# Designing a nanobody against an Enterocloster HPr domain

The target is an HPr domain-containing protein from Enterocloster.

Target sequence: MIKSAFSASDNQTLYRNQMKLLIQTGCKYSCRVTVDLAGRRFNAKSMMHIGDIKAGDRFELLFDGEDEIRALEEYSRVLETD

Starting nanobody, numbered sequentially along the chain: ELQLVESGGGLVQAGGSLTVSCAASGDTLSRYDMGWSRQAPGKERELVAEILIDGSTDYADTVKGRFTISRDNAKNTLYLQMNSLKPEDTAMYYCAAAGLDSDNIYIKHWGQGTQVTVSG

All structures and binding effects described here are computational predictions, not measurements.

## 1. L100F

L100F, in the nanobody's CDR3 loop, is predicted to improve binding. Leu100 only grazes target Gln24 and Met47, whereas Phe100 rests against Met19, Lys20 and Met47. The broad ring probably covers this largely nonpolar patch more fully. Hydrogen bonds also appear from binder Asn104 to target Lys20, and from binder Tyr106 to the target's Met48 backbone. This mutant becomes the baseline.

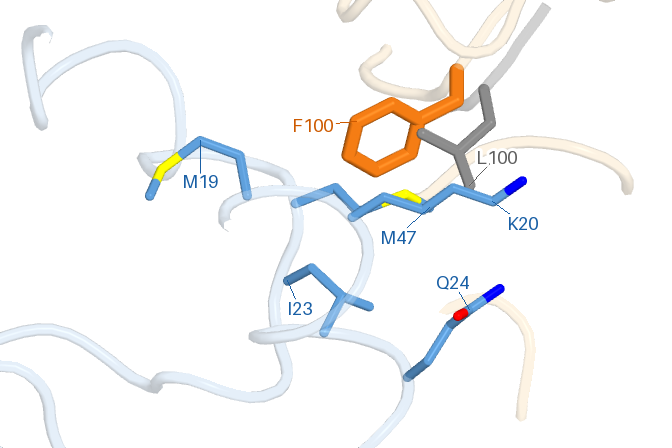
L100F (old side chain gray, new orange) with target residues in blue, including Met19, Lys20 and Met47. In every panel, a dashed line is a polar contact in that particular model; the discussion ignores those that don't recur across predictions.

## 2. A98F

A98F, also in CDR3, is expected to reduce affinity sharply. Ala98 tucks its methyl group against target Met47 and Met48, and with phenylalanine there, the complex cannot be modelled reliably. The ring probably needs more room than the methionines leave.

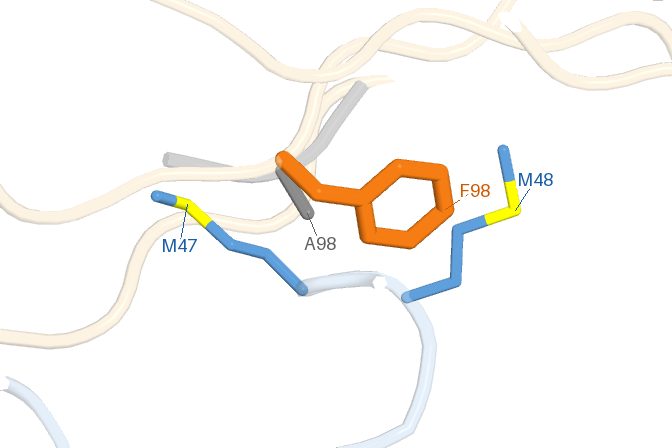
A98F beside target Met47 and Met48.

## 3. D33H

With D33H in CDR1, the modelled interaction gets weaker. Asp33 hydrogen-bonds to the target's Met47 backbone and lies against Met47 and Met48. His33 keeps both Met47 contacts but trades Met48 for Ser46, while binder Glu50 gains a hydrogen bond to target Asn43. These contacts do not clearly explain the decline, though a compact carboxylate may suit the backbone better.

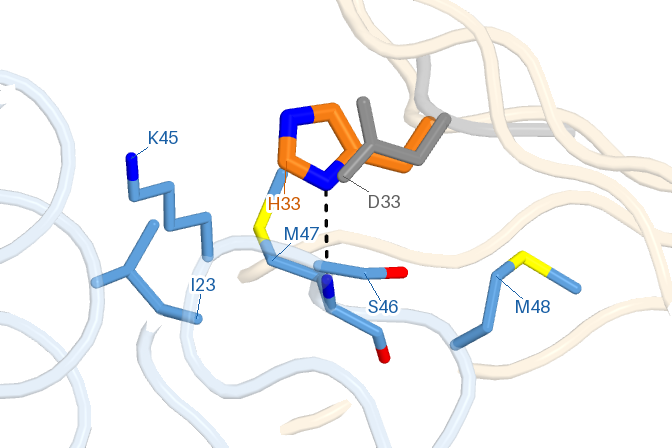
D33H near target Ser46, Met47 and Met48.

## 4. E50V, F100W and Y106F

Together, E50V, F100W and Y106F are predicted to impair binding severely, leaving the nanobody's placement uncertain. In the baseline, CDR2's Glu50 hydrogen-bonds to target Ser46, and CDR3's Tyr106 to the backbone of target Met47 and Met48. Valine and phenylalanine side chains cannot form such bonds, while Trp100 adds bulk. Any of the three could contribute.

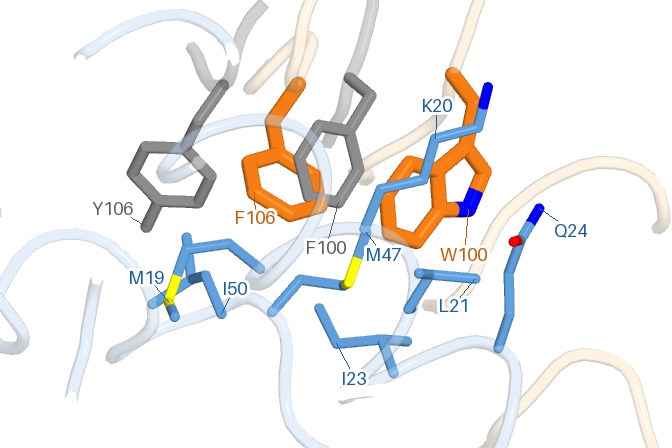
F100W and Y106F with target residues including Met19, Lys20, Met47 and Ile50.

## 5. A98L

A98L makes the modelled interaction much weaker. Where the binder's alanine sits against target Met47 and Met48, leucine yields no dependable arrangement. Leucine and phenylalanine normally pair well with methionine, so their shared result suggests that size is the problem.

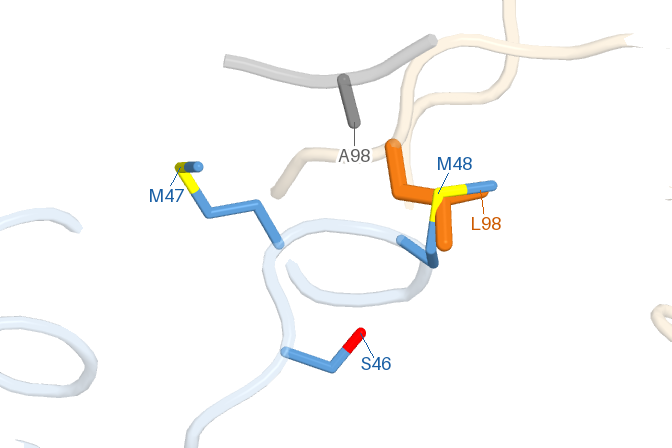
A98L laid onto the baseline pose, beside target Ser46, Met47 and Met48.

## 6. A96M, A98T and F100W

The CDR3 edits A96M, A98T and F100W are expected to reduce affinity greatly. All three enlarge side chains near the target's methionines: Ala96 skims Met48, Ala98 meets Met47 and Met48, and Phe100 covers Met19 and Met47. No convincing complex emerges. Crowding by the branched Thr98 would fit the earlier mutants, but its effect is not isolated.

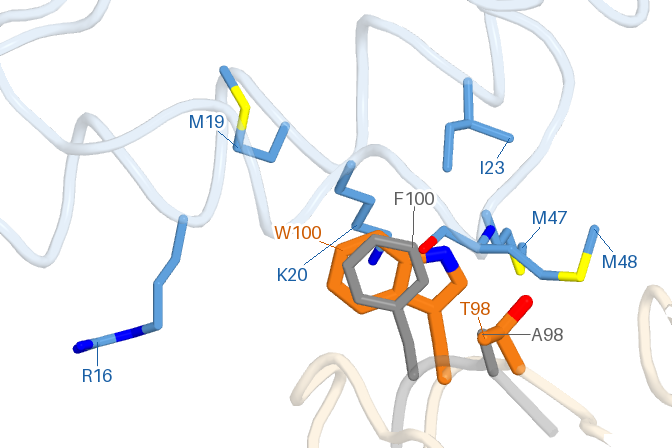
F100W and A98T near target Met19, Lys20, Met47 and Met48.

## 7. D33L, E50L and K108Y

Combining D33L, E50L and K108Y is predicted to impair binding heavily. The original binder residues, one from each CDR, hydrogen-bond to one short target loop: Asp33 to the Met47 backbone, Glu50 to Ser46, and Lys108 to the Met48 backbone. The mutant has no trustworthy binding mode. Despite its methionines, this loop appears to need polar partners as well.

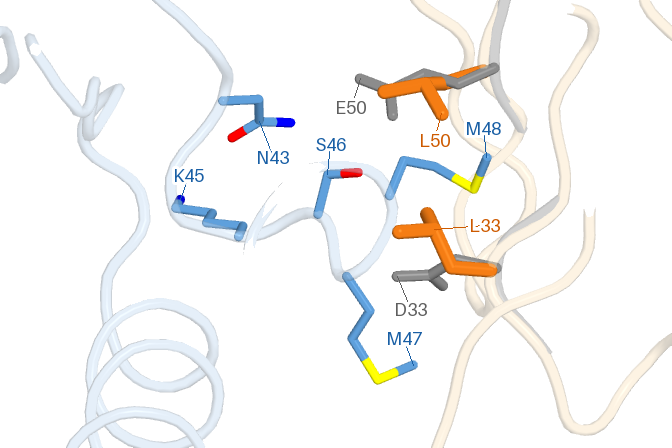
D33L and E50L laid onto the baseline pose, near target Asn43, Ser46, Met47 and Met48.

## 8. Y106W

Y106W in CDR3 is expected to enhance affinity greatly. Like tyrosine, Trp106 hydrogen-bonds to the target's Met47 backbone and lies against Ile50 and Gly51. It gives up the Met48 backbone bond and shifts its packing from Met47 to His49. The indole plausibly helps by offering a wider face while retaining a hydrogen-bond donor.

Elsewhere, binder Glu50 gains a hydrogen bond to target Asn43, and binder Asp33 loses its packing against target Met48. The baseline now carries L100F and Y106W.

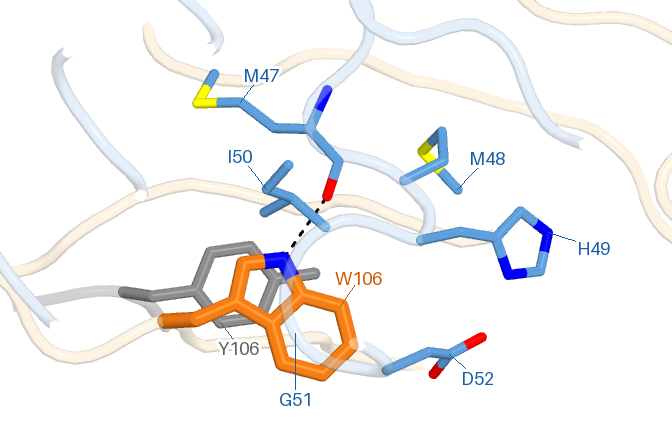
Y106W alongside the target stretch from Met47 to Asp52.

## 9. I53V, D58N and K108G

The modelled interaction gets far weaker with I53V, D58N and K108G, and the new contacts cannot be assigned reliably. In CDR2, Ile53 hardly reaches target Met47, but Asp58 forms a salt bridge with target Arg32 that neutral asparagine cannot reproduce. Gly108 removes the CDR3 side chain that engages target Met48. Those two losses are the likelier causes.

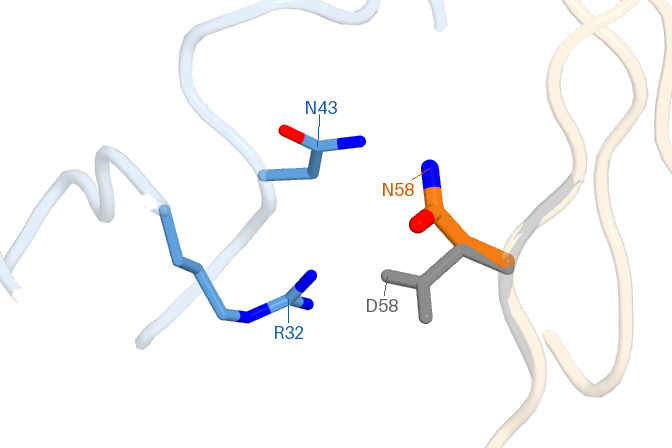
D58N laid onto the baseline pose, beside target Arg32 and Asn43.

## 10. R31N

R31N leaves predicted binding essentially unchanged. Neither arginine nor asparagine at this CDR1 position makes a lasting contact with the target, which probably explains why losing the charge matters little. The baseline keeps Arg31.

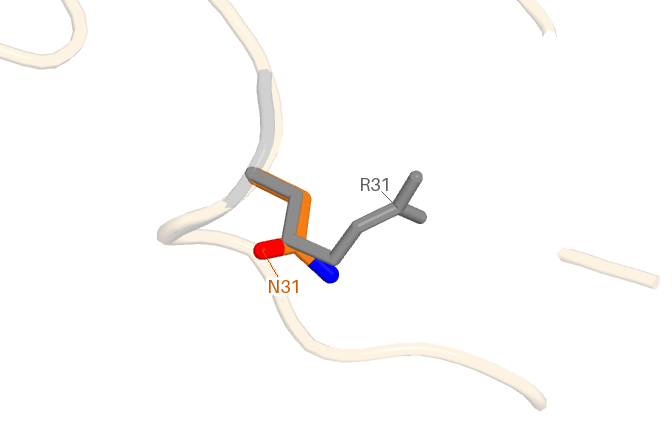
R31N, with no target residue close enough to draw.

## 11. G35S, A96V and N104D

G35S, A96V and N104D are jointly expected to reduce affinity. Ser35 in CDR1 and Val96 in CDR3 press against target Met48, which their smaller predecessors only brush. Binder Asp104 stays against target Lys20, replacing a hydrogen bond with a salt bridge. These seemingly favorable contacts do not explain the result, although crowding or the cost of shedding water might offset them.

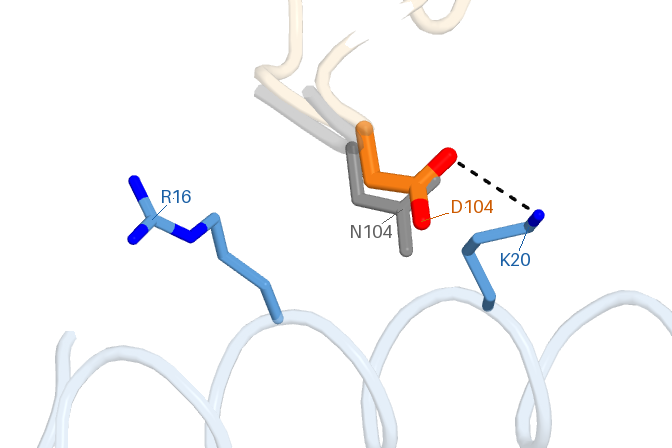
N104D beside target Arg16 and Lys20.

## 12. E50L, D58W and F100E

E50L, D58W and F100E together are predicted to impair binding drastically, and the bound geometry is unresolved. Leu50 cannot maintain the hydrogen bonds to target Asn43 and Ser46, nor Trp58 the salt bridge to target Arg32. Glu100 brings a charge to where phenylalanine covers target Met19, Met47 and Ile50, probably a poor exchange even with Lys20 nearby. The individual costs cannot be separated.

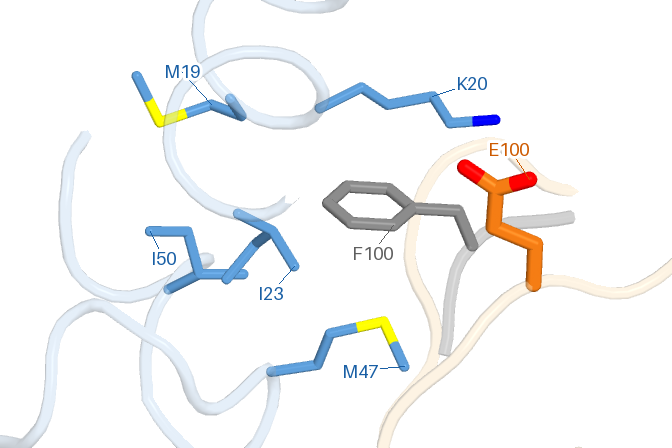
F100E laid onto the baseline pose, among target Met19, Lys20, Ile23, Met47 and Ile50.

## 13. D58N, A96V and N104R

With D58N, A96V and N104R, the modelled interaction becomes much weaker. Binder Asn58 loses the salt bridge to target Arg32 and merely skims Asn43, while binder Arg104 puts a positive charge beside target Lys20. Val96 again meets target Met48, and Phe100 loses its packing against target Ile50. Poorer charge matching is a plausible cause, though Val96 may contribute.

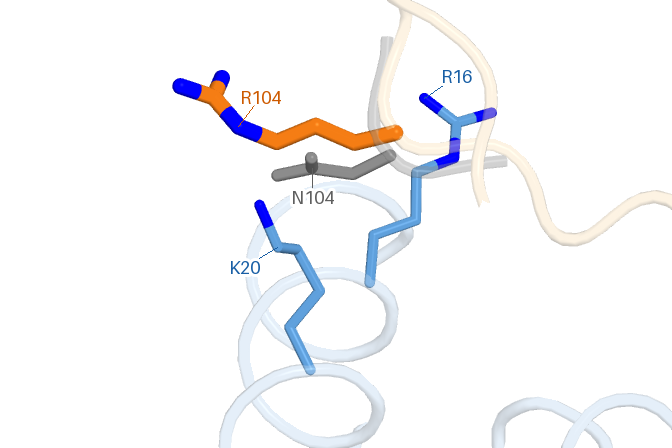
N104R beside target Arg16 and Lys20.

## 14. D103R

D103R is expected to leave affinity about the same. Both side chains at this CDR3 position make only glancing contact with target Arg16, apparently too little for the charge reversal to matter. Asp103 stays in the baseline.

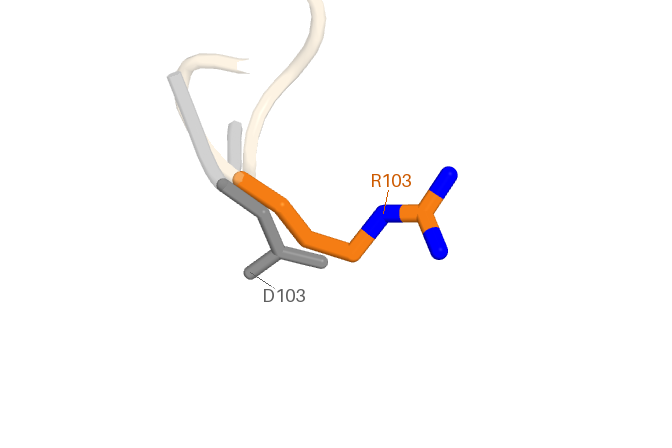
D103R, with no target residue within drawing range.

## 15. D33V

D33V is predicted to impair binding severely, with no well-defined complex. Valine could offer nonpolar contact with target Met47, but its side chain cannot replace Asp33's hydrogen bond to that residue's backbone. Histidine keeps the bond and costs less, suggesting that this polar contact helps anchor CDR1.

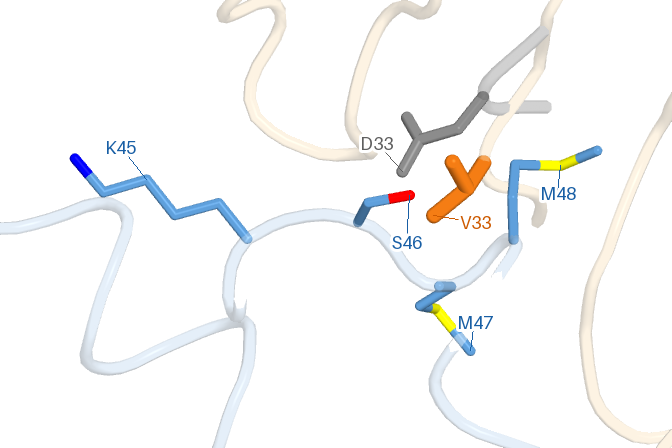
D33V facing target Lys45, Ser46, Met47 and Met48.

## 16. G35A, F100W and N104D

The modelled interaction holds roughly steady with G35A, F100W and N104D. Binder Ala35 gains packing against target Met48 as framework Leu47 loses it. Trp100 covers the same target residues as phenylalanine, and Asp104 forms a salt bridge with target Lys20. Trp100 and Asp104 thus seem tolerable in this setting, though opposing effects could be cancelling. None of the edits is kept.

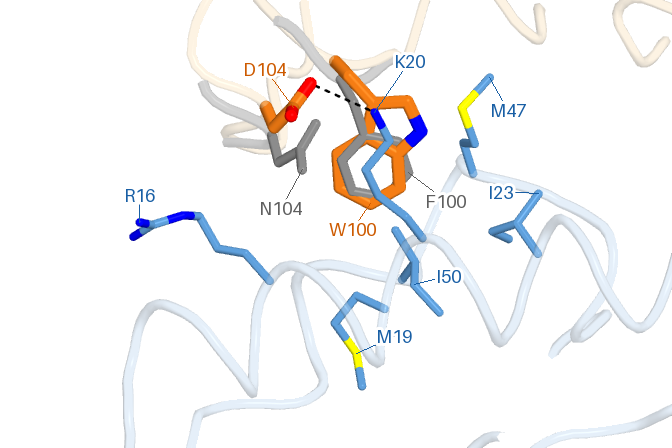
F100W and N104D near target Arg16, Met19, Lys20, Met47 and Ile50.

## 17. M34L

M34L in CDR1 has little effect on predicted binding. Methionine and leucine are similarly sized and nonpolar, and each makes only marginal contact with target Met48. The baseline is unchanged.

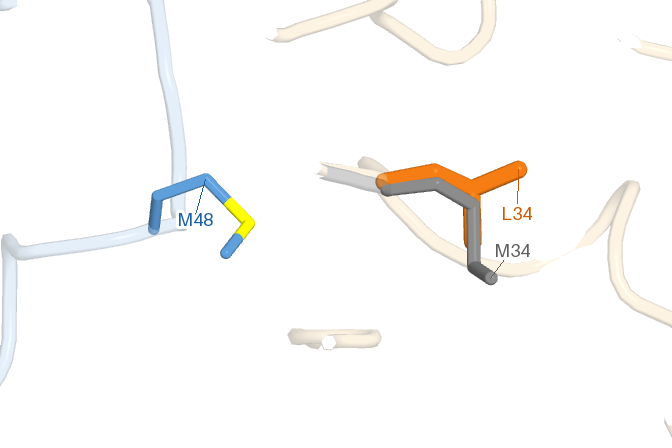
M34L near target Met48.

## 18. M34L, G99A and N104G

M34L, G99A and N104G in combination are expected to enhance affinity. Binder positions 34 and 99 still only graze target Met48 and Met47, respectively. Gly104 gives up asparagine's hydrogen bond and packing with target Lys20, and just brushes it and Arg16.

The contacts at these sites do not explain the gain. Since M34L alone changes little, the two CDR3 edits may help that loop settle, but no edit can be credited individually. All three join the baseline.

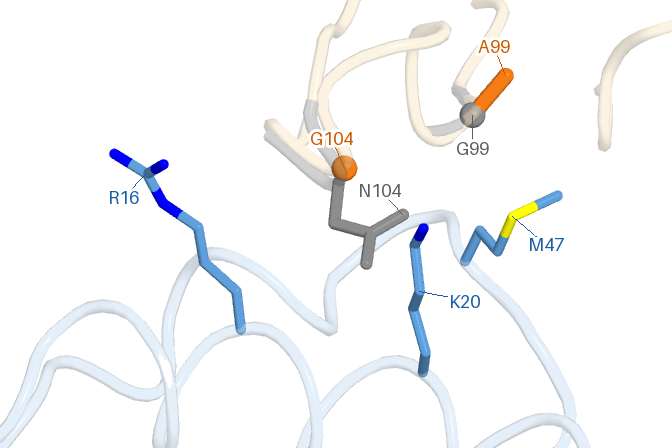
N104G and G99A with target Arg16, Lys20 and Met47.

## The resulting design

The best design carries M34L, G99A, L100F, N104G and Y106W, and is predicted to bind far better than the starting nanobody.

Final sequence: ELQLVESGGGLVQAGGSLTVSCAASGDTLSRYDLGWSRQAPGKERELVAEILIDGSTDYADTVKGRFTISRDNAKNTLYLQMNSLKPEDTAMYYCAAAAFDSDGIWIKHWGQGTQVTVSG

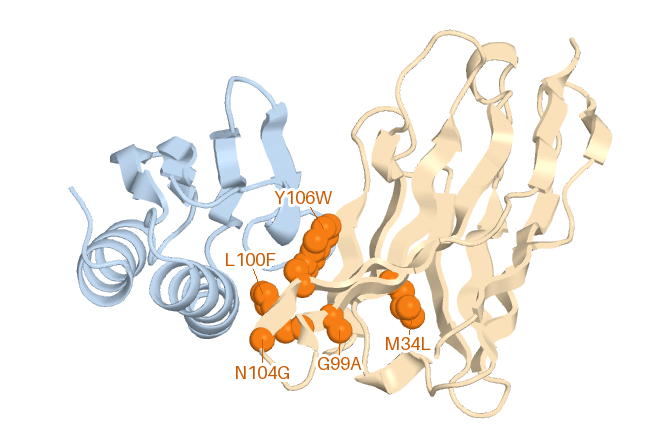
The final complex, with the target pale blue, the binder pale orange and the changed side chains as orange spheres.

## What this target wants from a binder

The predictions favor aromatic side chains at two CDR3 positions. Phe100 covers target Met19, Lys20, Ile23, Met47 and Ile50. Trp106, the edit with the largest predicted gain, lies along target His49 to Gly51 and hydrogen-bonds to the Met47 backbone. By contrast, binder position 98 appears to need a small side chain such as alanine to fit against target Met47 and Met48.

The models also favor keeping the polar anchors: binder Asp33 and Lys108 for the target's Met47 and Met48 backbone, Glu50 for target Asn43 and Ser46, and Asp58 for target Arg32. The evidence is clearest for Asp33, since the others change only in combinations.

Predicted binding suffers in mutants that enlarge position 98, make those anchors nonpolar, put a charge at position 100 or place arginine beside target Lys20, although the last two are never isolated. Extra contact with target Met48 from binder positions 35 and 96 brings no evident benefit, and position 104 can do without its bond to target Lys20.